# Tuning an antibody against L-rhamnose mutarotase

The target is L-rhamnose mutarotase from Clostridia: MEKYTWRAVIKEGMKEEYIRRHDAIWPEMVEVLKEAGVCNYTIWCDGNDLFGYYECEKGLVHALKVQAESEVVARWDISMEPIMTMFQEKPEQVFFLE

The starting binder is an antibody Fv: VH: QVQLVQSGAEVKKPGSSVKVSCKASGYSITGYFQHWVRQAPGQGLEWIGYIWLGVDDTEYNQKFKDKATITADESTNTAYMELSSLRSEDTAVYYCARSKPYIDYWGQGTLVTVSS VL: DIQMTQSPSTLSASVGDRVTITCSASSSVKTVHWYQQKPGKAPKLLIYTTSKLFSGVPARFSGSGSGTEFTLTISSLQPDDFATYYCHQNNNRPWTFGQGTKVEVK

Folding the sequences together gives this model.
Amino acid sequence: MEKYTWRAVIKEGMKEEYIRRHDAIWPEMVEVLKEAGVCNYTIWCDGNDLFGYYECEKGLVHALKVQAESEVVARWDISMEPIMTMFQEKPEQVFFLE
Amino acid sequence: QVQLVQSGAEVKKPGSSVKVSCKASGYSITGYFQHWVRQAPGQGLEWIGYIWLGVDDTEYNQKFKDKATITADESTNTAYMELSSLRSEDTAVYYCARSKPYIDYWGQGTLVTVSS
Amino acid sequence: DIQMTQSPSTLSASVGDRVTITCSASSSVKTVHWYQQKPGKAPKLLIYTTSKLFSGVPARFSGSGSGTEFTLTISSLQPDDFATYYCHQNNNRPWTFGQGTKVEVK
Repeated sequence: MEKYTWRAVIKEGMKEEYIRRHDAIWPEMVEVLKEAGVCNYTIWCDGNDLFGYYECEKGLVHALKVQAESEVVARWDISMEPIMTMFQEKPEQVFFLE
Repeated sequence: QVQLVQSGAEVKKPGSSVKVSCKASGYSITGYFQHWVRQAPGQGLEWIGYIWLGVDDTEYNQKFKDKATITADESTNTAYMELSSLRSEDTAVYYCARSKPYIDYWGQGTLVTVSS
Repeated sequence: DIQMTQSPSTLSASVGDRVTITCSASSSVKTVHWYQQKPGKAPKLLIYTTSKLFSGVPARFSGSGSGTEFTLTISSLQPDDFATYYCHQNNNRPWTFGQGTKVEVK
């Protein structure tokens, strides 16, 4: 099963707001992520550093295309701009144990 | 400022081919879908297909699958469309456009005229 | 293919008129987008996601609808608004446009 990882930084003072918004995640965001085949999605925070990981039941290309084509995701990303900054470079997998 | 600048008008004979370029500025083409849309004289808009370099993905409207070939070059920030085996029915203005997820910016268009 | 059918095909109007253009999809779509095109120019985005104004678009433009029926409304037509308008769906492949509605001087 293909995997996707990302990194981001929470902007100063925004950690509680970040958590609150994910606790109240939009139902239509959940729907888009399911349509994209995203599963086992976890986001980890250390200080202000974020690391996201998910698996792709329908493949990585499908997952990325469904999200890139989604107005809901575009709206979510805009809403999150004052909260966090996404890194352009993606983490690389350096170990896997089945 | 986002801008898409296309290559100039072309006059071609039936049976030949043409390659239209679309140079983007103000953004990286790897971050957006790069579309081609045609408009025949006095007609509406038809979606031809797109390329998205983010995952090396290209899709075509089935109508144009054997007519158009869409490519892109990240190093020059330029998308291309080649039309093969030109016929008079291929005479149209061809637009490039970007989307994520909806088309928000268009090139100025390239008139391709096919006549004997 | 989802056919997008606009009505009317041509509309004669005067400055100050309320103009309504409809777009009917042959099967249900989630959203449509509206474009304005003037002769010899590329289309410009007006309304995205059925009802949202694109940056710099005057508030006299509005969009609404769902399912198979969508509308673009110009509340008080201005001289700059004489143009051809296209609806567009990007929900199902192939992506399709309406045939266009020309708004011209009465």

The site is a largely helical patch. Val61, Leu64 and Ala68 offer nonpolar surface, while Lys65, Glu69, Glu71 and Arg75 supply charges. Binder residues carry H: or L: for the heavy or light chain and are numbered sequentially, not by an antibody scheme. Target residues have no prefix.

Every structure and effect here comes from computational prediction, not measurement. Each candidate modifies the incumbent, the best design so far, and is compared with it.

## 1. H:Ser28→Thr, H:Pro101→Ala and H:Tyr102→Arg

In CDR-H3, H:Pro101 rests against Glu69, Ser70 and Glu71. Neither H:Tyr102 nor CDR-H1's H:Ser28 holds a contact. Would you expect these changes to improve, impair or maintain binding?

Result: Predicted binding improves, and this becomes the incumbent.

H:Arg102 forms a salt bridge with Glu71, which also meets H:Ala101 and gains a hydrogen bond from L:Thr49. H:Ala101 makes a backbone hydrogen bond with Ala68, while H:Lys100 loosens there and H:Thr28 stays uninvolved. The new charge pair and the backbone NH that proline lacked may both help.

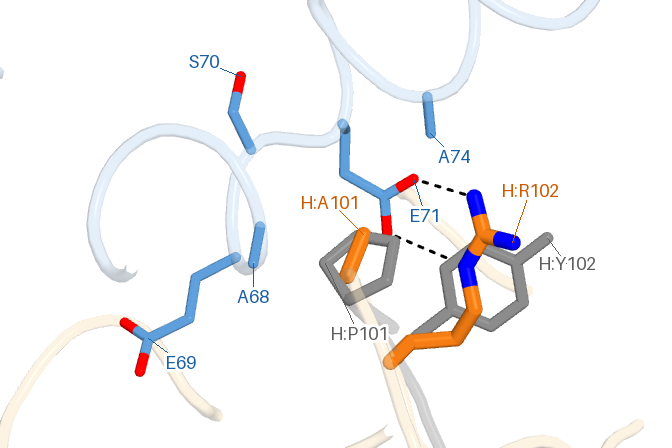
H:Pro101→Ala and H:Tyr102→Arg beside Ala68 to Glu71, with old side chains gray, new ones orange and target residues blue. Throughout, dashed lines are the polar contacts of just the one model drawn; the text goes by what most predictions agree on, which may be fewer bonds.

## 2. L:Tyr48→Arg and L:Lys52→Glu

The framework residue L:Tyr48 grazes Glu71, and CDR-L2's L:Lys52 sits near the similarly charged Arg75. Does this pair make a better binder?

Result: No, a worse one by prediction.

Both charges look complementary, yet L:Arg48 finds no lasting partner and L:Glu52 only brushes Arg75. H:Val55 also leaves Leu64. Losing the tyrosine may cost support that neither charge repays.

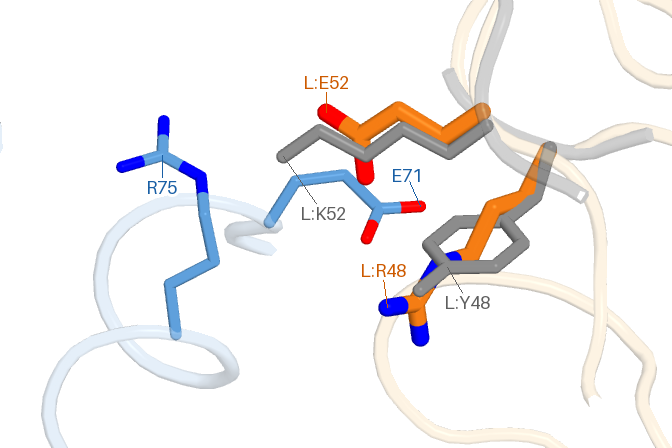
L:Tyr48→Arg and L:Lys52→Glu with Glu71 and Arg75.

## 3. H:Arg102→Tyr, L:Thr31→Tyr and L:Asn92→Glu

H:Arg102 pairs with Glu71, while L:Thr31 (CDR-L1) and L:Asn92 (CDR-L3) have no stable contacts. Does binding survive intact?

Result: No, it is predicted to weaken.

L:Tyr31 reaches Glu71, but H:Tyr102 and L:Glu92 engage nothing. The salt bridge disappears along with the H:Ala101 and L:Thr49 hydrogen bonds, probably outweighing the new packing.

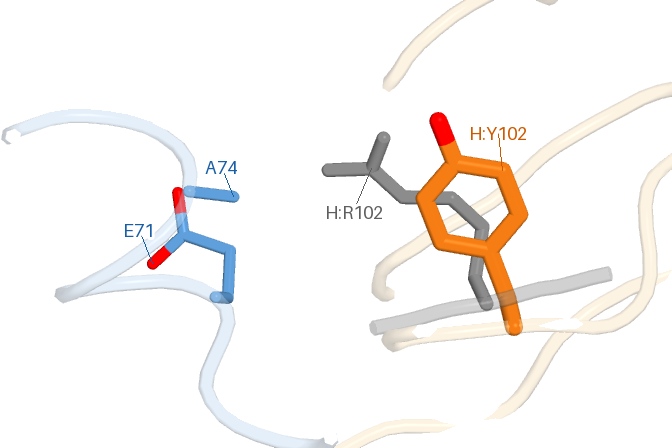
H:Arg102→Tyr with Glu71 and Ala74.

## 4. H:Asp57→Leu, H:Glu59→Val and L:Arg93→Asn

Both CDR-H2 acids form salt bridges with Lys65, and H:Asp57 also touches Val61. CDR-L3's L:Arg93 lies near Lys65 and pairs with Glu69. What happens to affinity?

Result: Predicted affinity falls sharply.

No reliable pose emerges. Neutral side chains cannot replace these salt bridges, a likely cause, though the individual costs are unknown.

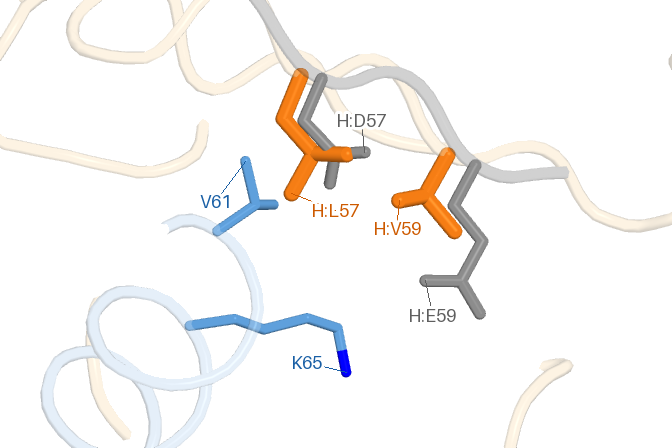
H:Asp57→Leu and H:Glu59→Val with Val61 and Lys65.

## 5. H:Trp52→Glu, H:Lys100→Ser and H:Ala101→Val

CDR-H2's H:Trp52 covers Leu64, Lys65 and Ala68. H:Lys100 skims Ala68 and Glu69, and H:Ala101 bonds to Ala68 and touches Glu71. Does this candidate outperform the incumbent?

Result: No, its computed binding is far weaker.

Its placement is uncertain. Glutamate seems a poor substitute for a broad ring on nonpolar surface, and branched valine may crowd the backbone contact.

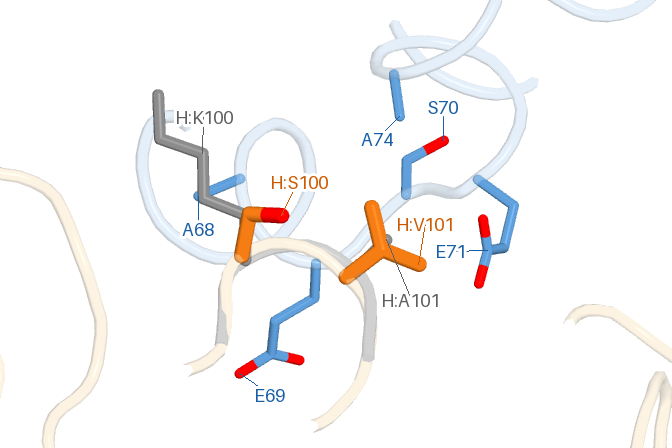
H:Ala101→Val and H:Lys100→Ser, overlaid on the incumbent's pose, beside Ala68 to Glu71.

## 6. L:Thr49→Lys and L:Arg93→Glu

CDR-L2's L:Thr49 hydrogen-bonds to Glu71, and L:Arg93 pairs with Glu69 near Lys65. Which way does binding move?

Result: Steeply downward, in the model.

No pose is trustworthy. L:Glu93 might suit Lys65 but would face Glu69 with a like charge, and lysine may be too long for the threonine's place.

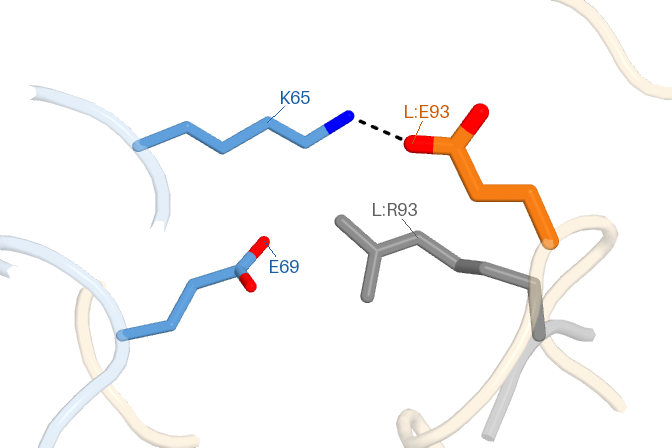
L:Arg93→Glu with Lys65 and Glu69.

## 7. H:Val55→Lys and L:Tyr48→His

H:Val55 in CDR-H2 leans on Leu64, and L:Tyr48 lightly touches Glu71. Is binding likely to improve, suffer or hold?

Result: It is predicted to suffer badly.

The complex is not confidently placed. Lysine would bring charge to a hydrophobic spot near Lys65, though the tyrosine's loss could matter too.

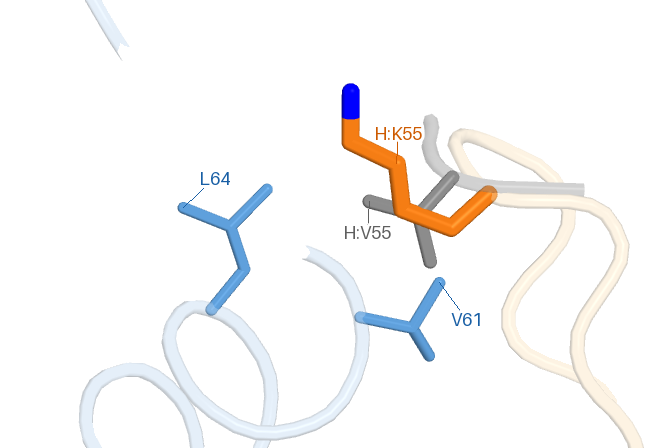
H:Val55→Lys with Val61 and Leu64.

## 8. L:Val29→Ile and L:Lys52→Thr

CDR-L1's L:Val29 has no regular partner, and L:Lys52 neighbors Arg75. Is this a better binder?

Result: No, predicted binding is about the same, and the incumbent stays.

Neither new residue engages the target. Removing the like-charge pairing brings no evident benefit, suggesting it costs little.

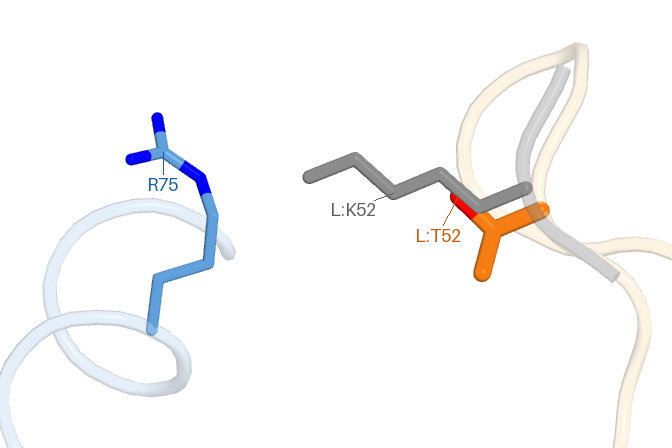
L:Lys52→Thr with Arg75.

## 9. H:Thr28→Ser, H:Gly54→Phe and H:Ala101→Arg

H:Thr28 and CDR-H2's H:Gly54 lack steady contacts, while H:Ala101 bonds to Ala68 and touches Glu71. Does binding come through intact?

Result: No, modelled binding weakens greatly.

H:Ser28 remains idle. H:Phe54 meets Leu64 and Lys90, adding a backbone hydrogen bond to the latter. H:Arg101 spreads across Glu69, Ser70, Glu71 and Ala74 but lacks the Ala68 bond. Despite the extra contacts, its bulk may disturb a close fit.

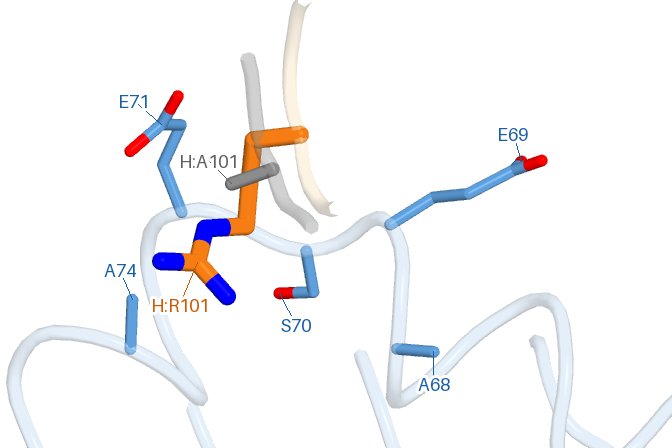
H:Ala101→Arg with Ala68 to Glu71 and Ala74.

## 10. H:Tyr50→Phe and H:Arg102→Pro

CDR-H2's H:Tyr50 hydrogen-bonds to Lys65, and H:Arg102 pairs with Glu71. What do these changes do to affinity?

Result: They greatly reduce predicted affinity.

No dependable pose remains. Phenylalanine lacks the hydroxyl, and proline drops the charge while constraining the loop. Either could be responsible.

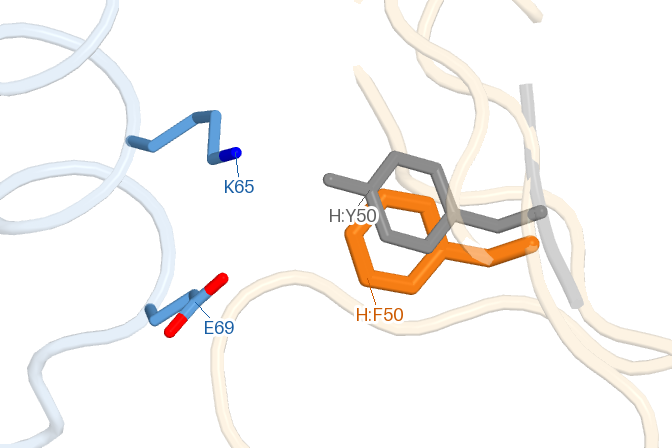
H:Tyr50→Phe with Lys65 and Glu69.

## 11. H:Arg102→Gln and L:Lys30→Arg

H:Arg102 holds Glu71, while CDR-L1's L:Lys30 just reaches Glu35. Does this candidate beat the incumbent?

Result: No, it is predicted to bind less well.

L:Arg30 gains a salt bridge with Glu35, but H:Gln102 loses Glu71, and the H:Ala101 and L:Thr49 hydrogen bonds go too. The peripheral bridge apparently cannot replace the central one.

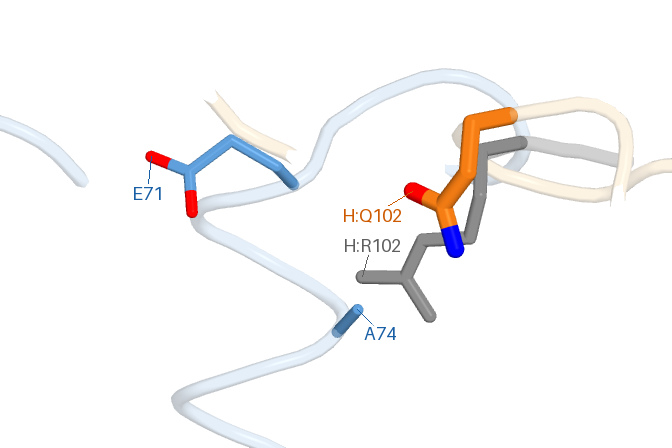
H:Arg102→Gln with Glu71 and Ala74.

## 12. H:Gly54→Phe and L:Trp95→Leu

Neither H:Gly54 nor CDR-L3's L:Trp95 keeps a target contact. In which direction does binding go?

Result: Upward, by prediction, giving a new incumbent.

H:Phe54 settles against Leu64 and Lys90, while L:Leu95 stays off the target. H:Val55 loses Leu64, and H:Ala101 its hydrogen bond. Added nonpolar packing plausibly drives the gain, though L:Leu95 could act indirectly. This also points suspicion toward H:Arg101 in candidate 9.

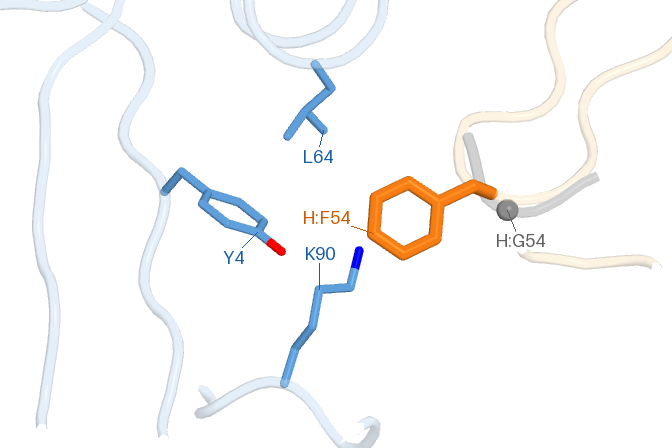
H:Gly54→Phe with Tyr4, Leu64 and Lys90.

## 13. H:Ile29→Val, L:Lys30→Arg and L:Thr31→Tyr

L:Lys30 grazes Glu35, while H:Ile29 (CDR-H1) and L:Thr31 have no steady partners. Should binding improve, decline or stay level?

Result: It improves in the prediction, and this candidate takes over.

L:Tyr31 lies against Glu71, whereas H:Val29 and L:Arg30 make no lasting contact. H:Ala101 regains its Ala68 bond, H:Asp57 packs against Lys65, and L:Thr49 trades its hydrogen bond for packing on Glu71. The tyrosine may help now that H:Arg102 is present, unlike in candidate 3, but its effect is not isolated.

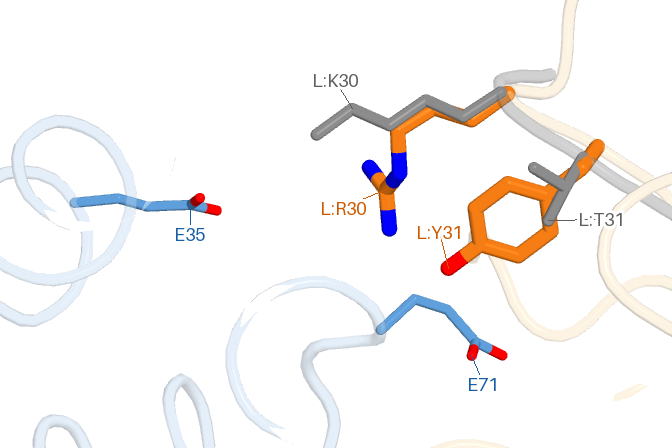
L:Thr31→Tyr and L:Lys30→Arg with Glu35 and Glu71.

## 14. L:Tyr48→Thr and L:Thr49→Asn

L:Tyr48 skims Glu71, and L:Thr49 presses against it. Do these changes make a better binder?

Result: No, a much worse one in the model.

L:Asn49 touches and hydrogen-bonds to Glu71, and L:Thr48 still grazes it. H:Ala101 loses its Ala68 bond, and L:Lys52 moves away from Arg75. These contacts hardly explain so large a drop; the tyrosine may support neighboring loops.

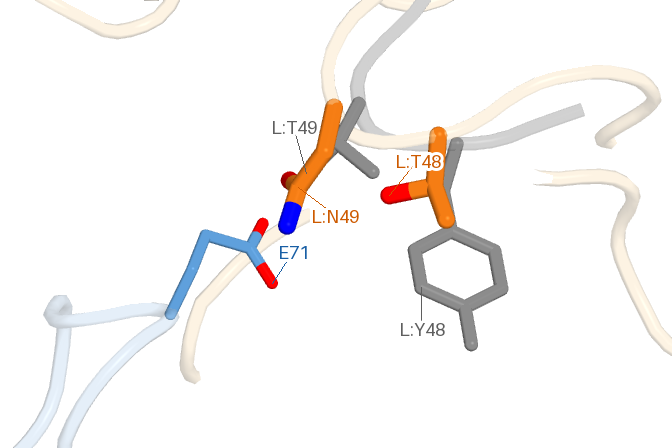
L:Tyr48→Thr and L:Thr49→Asn with Glu71.

## 15. H:Arg102→Leu and L:Tyr48→Asp

H:Arg102 bridges to Glu71, with L:Tyr48 at that residue's edge. Does binding withstand these changes?

Result: No, predicted binding drops steeply.

H:Leu102 holds no contact, and L:Asp48 puts negative charge near Glu71. Attraction has probably become repulsion.

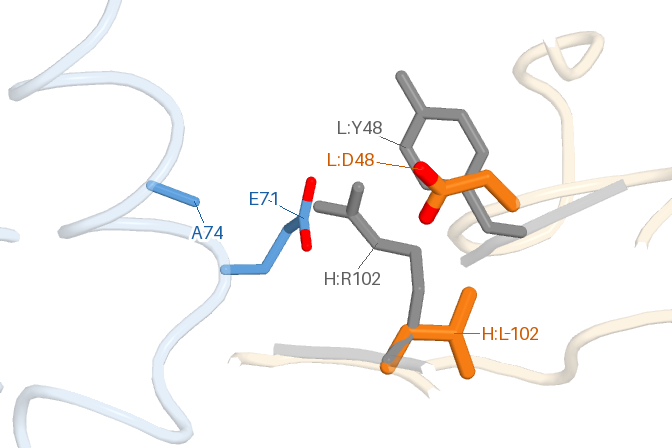
H:Arg102→Leu and L:Tyr48→Asp with Glu71 and Ala74.

## 16. H:Phe33→Ser, L:Tyr31→Lys and L:Arg93→Lys

CDR-H1's H:Phe33 covers Lys65, Ala68 and Glu69. L:Tyr31 rests on Glu71, and L:Arg93 pairs with Glu69. How does affinity respond?

Result: Computed affinity is much lower.

No convincing pose appears. Removing both aromatic rings likely strips away packing, and lysine may not reproduce arginine's geometry despite keeping its charge.

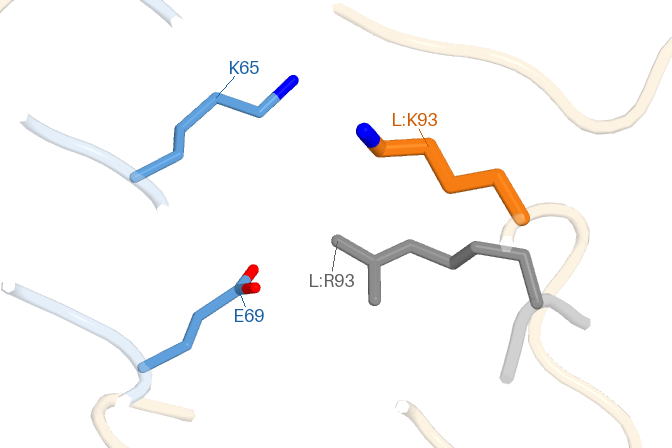
L:Arg93→Lys with Lys65 and Glu69.

## What this target wants

The best design is candidate 13, which carries forward the changes from candidates 1 and 12. It has a confidently modelled interface and is predicted to bind far better than the start.

Its sequence is: VH: QVQLVQSGAEVKKPGSSVKVSCKASGYTVTGYFQHWVRQAPGQGLEWIGYIWLFVDDTEYNQKFKDKATITADESTNTAYMELSSLRSEDTAVYYCARSKARIDYWGQGTLVTVSS VL: DIQMTQSPSTLSASVGDRVTITCSASSSVRYVHWYQQKPGKAPKLLIYTTSKLFSGVPARFSGSGSGTEFTLTISSLQPDDFATYYCHQNNNRPLTFGQGTKVEVK

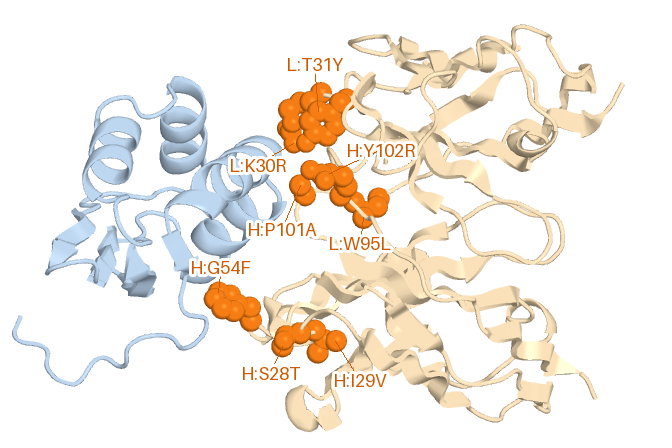
The final complex, with the target pale blue, the binder pale orange and side chains that differ from the start as orange spheres.

Because changes came in groups, individual preferences remain inferences. The predictions favor aromatic cover along the helix: H:Phe33 and H:Trp52 around Lys65 and Ala68, and H:Phe54 across Tyr4, Leu64 and Lys90, with nonpolar H:Val55 on Val61.

They also favor matched charges. Lys65 takes the acids H:Asp57 and H:Glu59 plus the hydroxyl of H:Tyr50. Glu69 takes L:Arg93, and Glu71 takes H:Arg102, flanked by L:Tyr31 and L:Thr49. Small H:Ala101 appears to let the backbone approach Ala68.

The predictions discourage removing those salt bridges, putting charge on the nonpolar patch, enlarging H:Ala101 or placing an acid beside Glu71. They also favor keeping L:Tyr48: its contact is slight, yet every candidate that replaces it fares worse.